# A nanobody against a muconolactone isomerase domain

A tyrosine on a short helical stretch marks this site, with a longer helix and an exposed strand nearby. The target is a muconolactone isomerase domain-containing protein from Dehalococcoidia. Every structure and binding change here is a computational prediction, not an observation.

Target sequence: MKYFASGKQTVYPEDYKTKVEFLRKSQEWLKRKEAEGIVESAYSFTAGGGFIVFDVSSHNELVENLIDFPMYCLCEFTVQPLVTFHDNADFIINEFRKCGAYREENPDEYLSHCVYA

Starting nanobody: QVQLVESGGGSVQAGGSLRLSCAASGNTFNIYMMGWFRQGPGKEREGVASITIRRGNTYYTDSVKGRFTISQDNAKNTIYLQMNSLKPEDTAMYFCAGHVETPLGGGTFTFKRYWGRGTQVTVSS

Predicted complex (target, then binder):
């Protein structure tokens, strides 16, 4: 299961040694989590904040790894589940088939009573 | 919402001890981490110690390792900070923080931090 965790810092240490320590610990965390296959990617926005894409097996595994992030205590996050474009497209096409809105034999035929949403 | 209430602050001479408490109330089911921050005069708020609620993993800033101990009583939704060998540099307002997961619908959720109002710790030389 993939999760898009976007966040921004809401507590700012004034001391530059502390700022550097958090950043370096976060770099070490990221390298480790990428090597473990837990973090797929992470990026900063140029305007501030950033995101982490997690690849984990459960909600609990997501939470355990997110709270382990060194800057977690300085940040607030919004987390959204992800699917690939291809998997989402295949799911949607299959839902059309199940409700009869799409048939391979007659691709232009629609059942008037089928509402896919 | 979650409400956090600190207690146990006060004045003590250097080398003394204090024990802070922070009780969480309200919608406490989705608190995954609690911790202590402090803010001294003219300084920014810094992290002191934190604890993961389910596993009990603890984290400390370097300046308090070996002197401060964070612990929890999950039956009371309460964390504690035992502060030993206090130094004048430990003088600060101490804030409890709780990190709460809140569902927004559609599989989206947030992790937001809630603050207590703080308790003053003053260490005289």
């Amino acid at each position: 299961m993939k999760y898009f965790a976007s966040g921004k810092q809401t507590v700012y240490p004034e001391d530059y040694k502390t700022k550097v320590e958090f950043l370096r610990k976060s770099q070490e965390w990221l390298k480790r989590k990428e090597a473990e296959g837990i973090v797929e990617s992470a990026y900063s926005f140029t305007a501030g904040g950033g995101f982490i894409v997690f690849d984990v097996s459960s909600h609990n595994e997501l939470v355990e790894n997110l709270i382990d992030f060194p800057m977690y205590c300085l940040c607030e996050f919004t987390v959204q589940p992800l699917v690939t474009f291809h998997d989402n497209a295949d799911f949607i096409i299959n839902e059309f088939r199940k409700c009869g809105a799409y048939r391979e034999e007659n691709p232009d035929e629609y059942l008037s009573h089928c509402v896919y949403a | 919402q979650v409400q956090l209430v600190e207690s146990g602050g006060g004045s003590v001479q250097a080398g003394g001890s204090l024990r802070l408490s922070c009780a969480a109330s309200g919608n406490t089911f989705n608190i995954y981490m609690m911790g202590w921050f402090r803010q001294g005069p003219g300084k920014e708020r810094e992290g002191v110690a934190s604890i993961t609620i389910r596993r009990g993993n603890t984290y400390y800033t370097d300046s308090v390792k070996g002197r401060f101990t964070i612990s929890q009583d999950n039956a009371k939704n309460t964390i504690y900070l035992q502060m030993n060998s206090l130094k004048p540099e430990d003088t600060a307002m101490y804030f409890c923080a709780g990190h709460v997961e809140t569902p927004l619908g559609g599989g989206t959720f947030t992790f937001k931090r809630y603050w207590g109002r703080g308790t003053q710790v003053t260490v005289s030389s």

Numbering is sequential along each chain, with no antibody scheme. The target's tyrosine, Y72, initially meets the binder's M33, H99 and F111. All substitutions are in the binder, and each mutant is compared with the baseline, the best design so far.

## The strand edge and the neighbouring helix

The first mutant has T to I at position 52, in CDR2, and T to E at position 110, in CDR3. The threonines rest on target I67 and T78, respectively. The predicted outcome for binding is an improvement, and both substitutions enter the baseline. The new residues only graze the target, but binder R55 gains a salt bridge to target D68, so the benefit may be indirect.

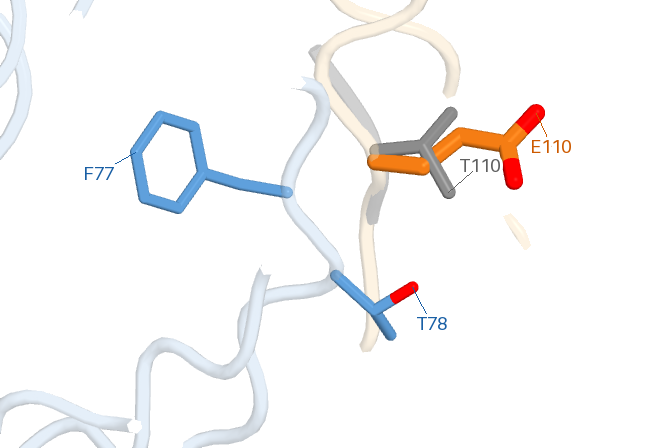
T to E at position 110 beside target F77 and T78, with the old side chain gray, the new one orange and target residues blue. These views use one predicted model apiece and draw its polar contacts as dashes; only those that persist from model to model count as bonds in the text.

Next come G to W at position 106, T to N at 108 and E to M at 110. In this CDR3 stretch, T108 lies against target Q80, while G106 skims target P81 and E110 skims target F77 and T78. Together they are expected to make the binder far less potent. No reliable pose emerges to explain why, and the baseline stands.

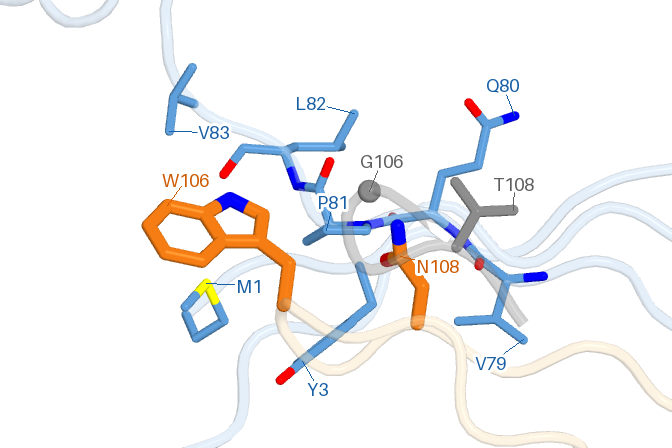
G to W at position 106 and T to N at 108, laid onto the earlier pose near target Q80 and P81.

Binder R55, in CDR2, forms salt bridges with target E64 and D68. With R to L at position 55, modelled binding drops, so arginine stays. The pose is uncertain, but leucine cannot pair with either acid, a likely cause.

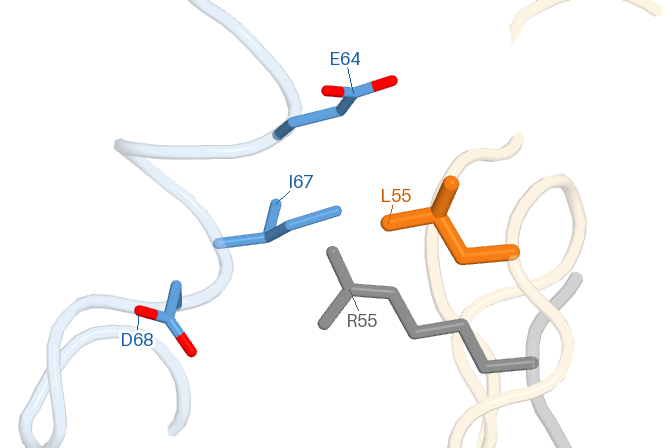
R to L at position 55, near target E64, I67 and D68.

Y to F at position 32, in CDR1, alters a ring touching target V63, while E to S at 101, in CDR3, replaces a hydrogen-bond partner of target H59. The pair is predicted to be strongly affinity-reducing and is dropped. Without a dependable pose, the loss could reflect the missing hydroxyl, the missing carboxylate or both.

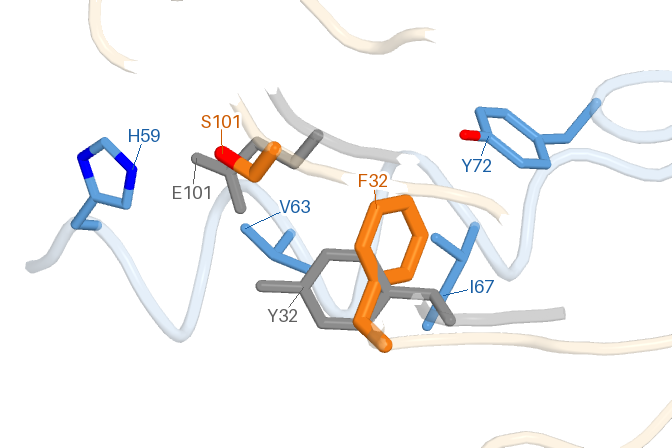
Y to F at position 32 and E to S at 101, with target H59 and V63.

T to F at position 108 changes only the residue lying on target Q80. The computed outcome is a large decline in binding, and threonine remains. No convincing pose is found. Threonine may suit this spot because it is at once small, polar and beta-branched, a shape that favors extended backbone.

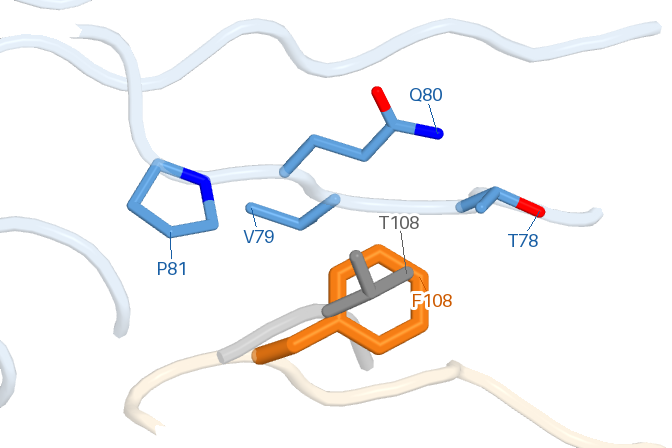
T to F at position 108, beside target T78 through P81.

## The hydrophobic patch between helix and strand

Binder F111, in CDR3, contacts target L66, Y72, F77 and V79, and pairs its backbone with F77. F to L at position 111 is predicted to make the binder more potent, and joins the baseline. Leucine retains L66, F77 and the backbone bond. Binder I52 settles against target I67, and binder R54 hydrogen-bonds to target N60. Leucine's shape may let the whole nanobody seat better, even though it touches less.

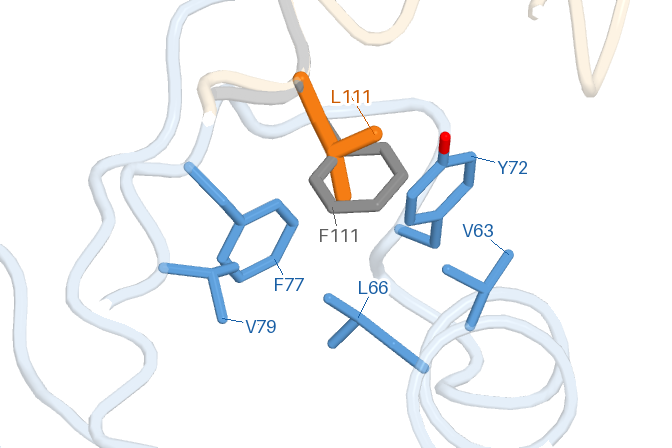
F to L at position 111, among target L66, Y72, F77 and V79.

The next mutant combines Y to D at position 32 with T to L at 108. The tyrosine now touches target V63 and I67, and the threonine target Q80. Binding falls in the model, and neither is kept. Leucine also reaches target T78, but aspartate loses V63 and the bond to target N60 disappears. An acid may be poorly suited to this already acidic helix.

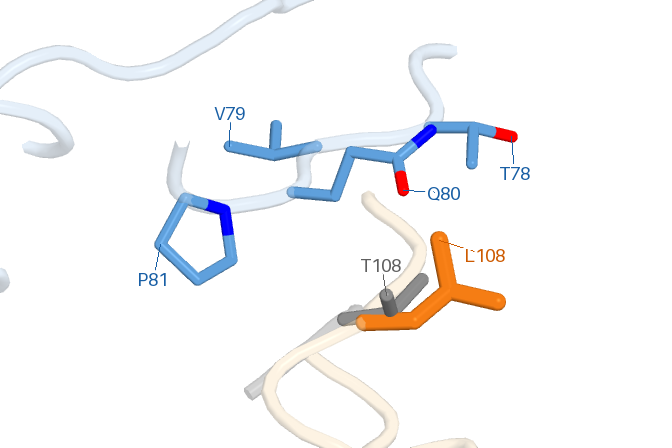
T to L at position 108, near target T78 and Q80.

Y to R at position 32 comes with F to L at 109 and L to I at 111. On the target, the tyrosine touches V63 and I67, the phenylalanine H59, L62 and V79, and the leucine L66 and F77. The set is computed to be sharply affinity-reducing, leaving the baseline unchanged. Backbone pairing survives and R32 keeps both neighbours, but L109 loses target L62, and I111 trades target L66 for Y72. Poorer filling of the patch may contribute.

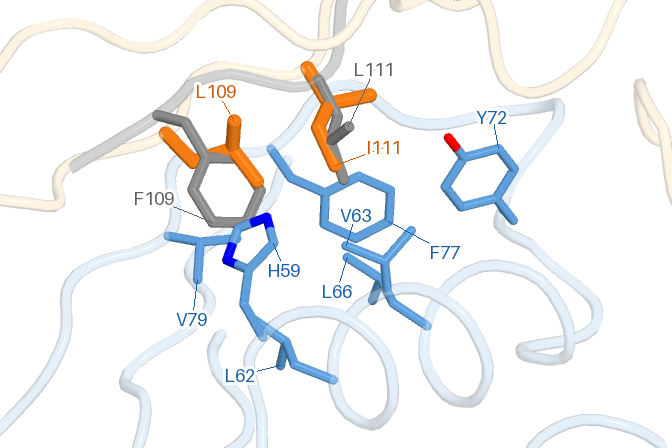
F to L at position 109 and L to I at 111, with target L62, L66, Y72 and V79.

I to T at position 52 restores the original residue against target I67. The predicted outcome is essentially no change in binding, so the baseline keeps isoleucine. Threonine also touches I67, suggesting that either serves, although binder R55 loses its bridge to target D68.

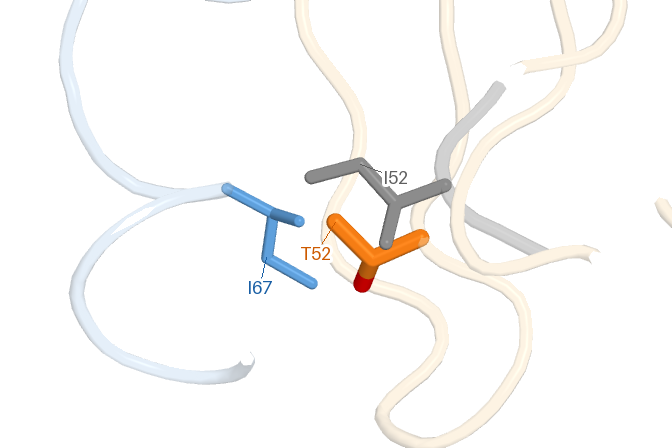
I to T at position 52, against target I67.

## The polar contacts around Y72

G to L at position 106 and T to I at 108, near target P81 and Q80, accompany R to L at 113. This CDR3 arginine touches target V11 and hydrogen-bonds to target T10, C73 and E76. The trio is expected to leave the binder much less potent and is set aside. The pose is unresolved, though losing arginine's side-chain hydrogen bonds is a plausible cost.

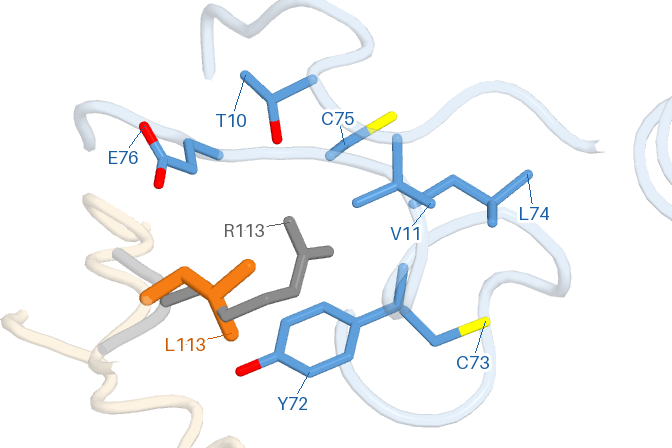
R to L at position 113, laid onto the earlier pose near target T10, V11, C73 and E76.

Another mutant carries Y to K at position 32, I to T at 52 and Y to R at 59. Binder Y32 touches target V63 and I67, binder I52 shares I67, and binder Y59, in CDR2, has no steady partner. Modelled binding rises, and all three enter the baseline. K32 keeps V63 and T52 keeps I67. R59 forms a salt bridge with target D68 and hydrogen-bonds to the target backbone at D68 and F69. That network is an attractive explanation, although this mutant does not isolate it.

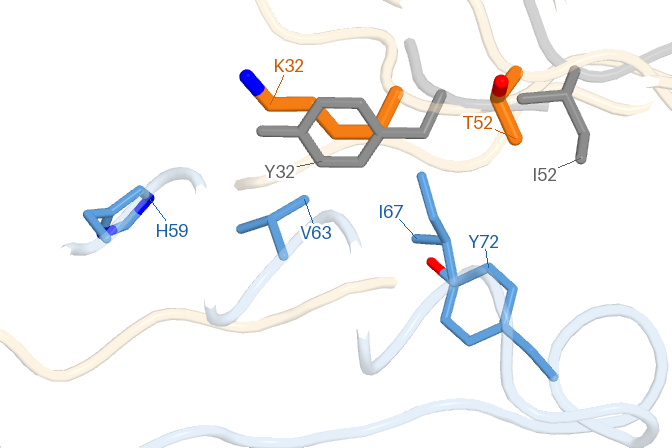
Y to K at position 32 and I to T at 52, near target V63 and I67.

R to T at position 54, H to L at 99 and R to K at 113 follow. R54, in CDR2, rests on target N60, and H99, in CDR3, bonds to target Y72 and touches target C73. R113 bonds to target T10, C73, C75 and E76. The prediction is strongly affinity-reducing, so none is retained. There is no trustworthy pose, but several hydrogen bonds may be disrupted at once.

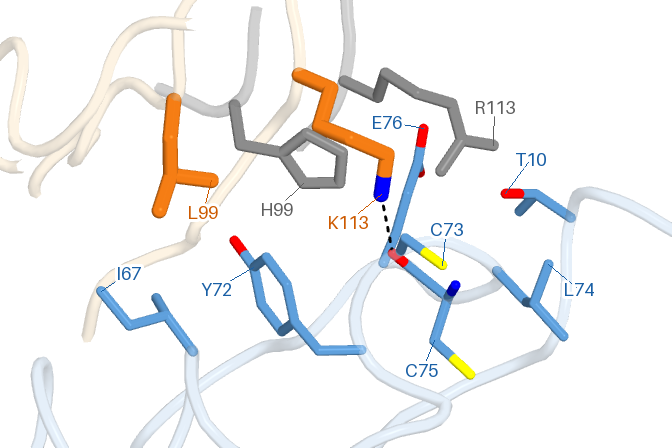
R to K at position 113 and H to L at 99, with target T10, Y72 and C73.

R to Y at position 59 is next combined with H to F at 99 and E to T at 110. On the target, the arginine holds D68 and F69, the histidine meets Y72 and C73, and the glutamate brushes F77 and T78. The computed outcome is a steep decline in binding, and the baseline holds. T110 rests on target T78, but Y59 scarcely reaches target D68, and F99 keeps histidine's packing without its hydrogen bond. Either polar loss could matter.

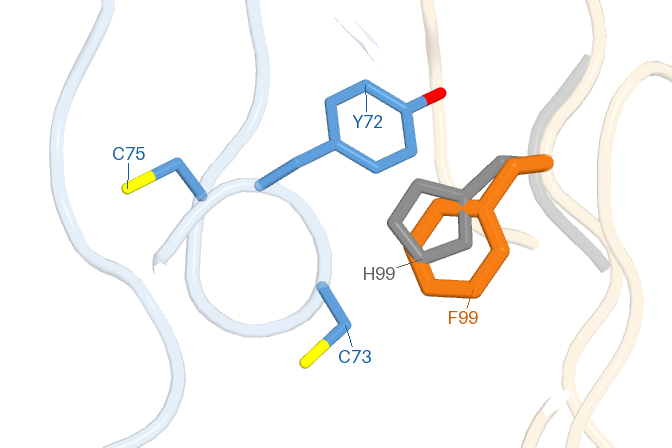
H to F at position 99, beside target Y72, C73 and C75.

G to R at position 107 replaces a CDR3 glycine grazing target V79 and P81, while R to V at 113 replaces the partner of target T10, C73, C75 and E76. The pair is predicted to make the binder far less potent and is discarded. The pose shifts, with R107 on target P81 and V113 on target Y72 and C73. R113's hydrogen bonds may help fix the nanobody's orientation.

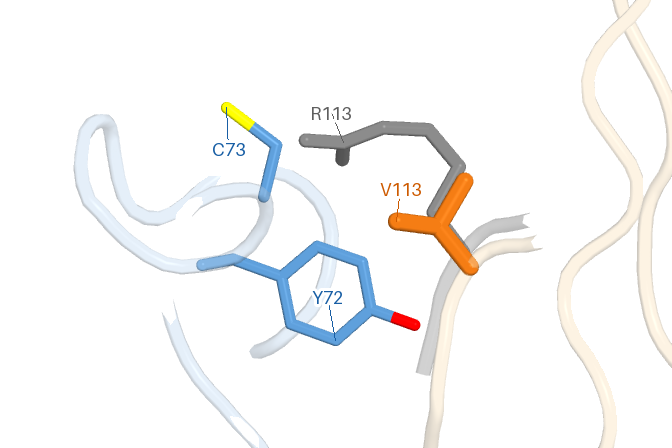
R to V at position 113 near target Y72 and C73, with the old binder laid onto the new pose.

## The CDR3 glycines near P81

R to Y at position 59, G to Y at 106 and T to S at 108 change the residues meeting target D68 and F69, P81, and Q80, respectively. Predicted binding drops, and the baseline stays. Y106 and S108 keep similar contacts, whereas Y59 only brushes target I67 and D68. This again suggests, without proving, that R59 matters.

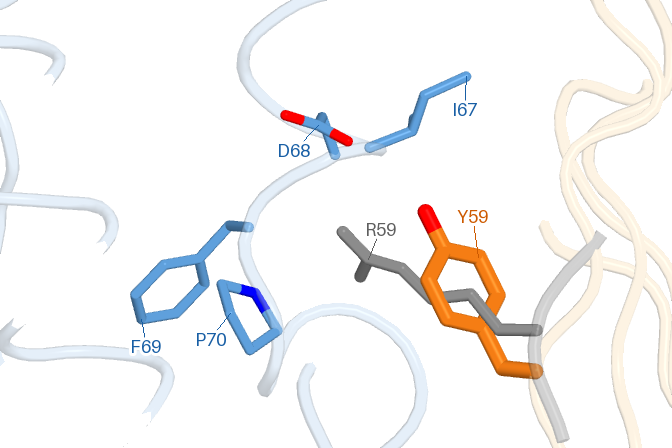
R to Y at position 59, near target I67, D68 and F69.

G to P at position 107 alters just the glycine skimming target V79 and P81. It is modelled as strongly affinity-reducing and is not adopted. Proline rests on P81, but binder M33, R59 and F109 lose contacts with target I67, F69 and V63, respectively. The loop may need glycine's backbone freedom.

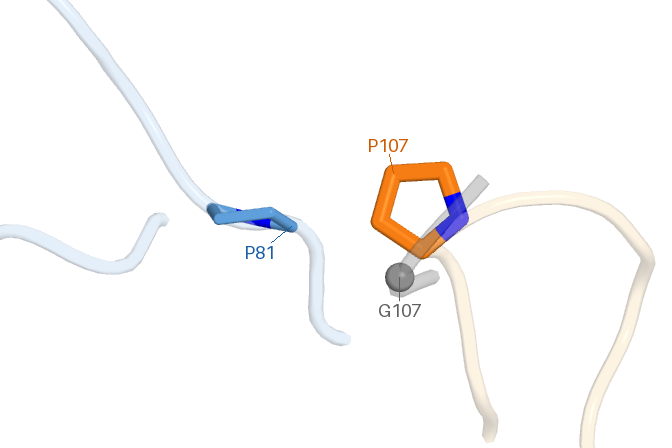
G to P at position 107, against target P81.

## The whole interface

The best design overall is: QVQLVESGGGSVQAGGSLRLSCAASGNTFNIKMMGWFRQGPGKEREGVASITIRRGNTRYTDSVKGRFTISQDNAKNTIYLQMNSLKPEDTAMYFCAGHVETPLGGGTFELKRYWGRGTQVTVSS

It carries K32, R59, E110 and L111, with position 52 back at threonine. It is predicted to bind far better than the starting nanobody, with moderate confidence in the modelled interface.

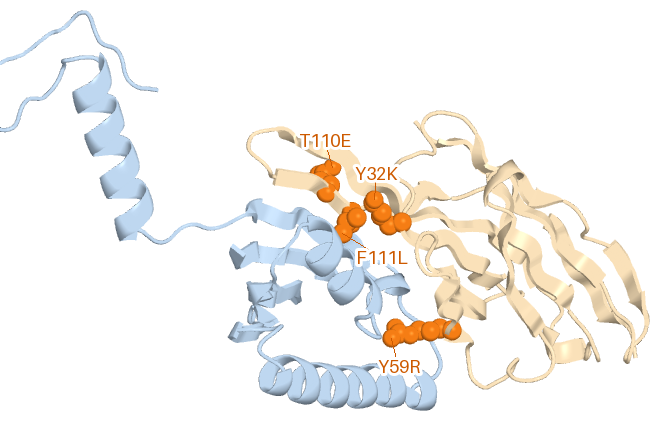
The final complex, with the target pale blue, the binder pale orange and side chains that differ from the start as orange spheres.

The predictions favor a CDR3 that pairs its backbone with target F77 and V79 while hydrophobic F109 and L111 reach the helix, with leucine preferred over phenylalanine at 111. They also favor positive charge facing target E64 and D68, supplied by R55 and probably helped by R59. Binder H99 and R113 provide hydrogen bonds around target Y72, C73 and T10, although the case for them, as for K32 and E110, rests on combined substitutions. Position 52 accepts threonine or isoleucine.

The predictions disfavor proline at 107, an aromatic ring at 108, and trading polar anchors for hydrophobic side chains. Every mutant that alters binder G106, G107 or T108 fares worse, so that stretch is best left as it is.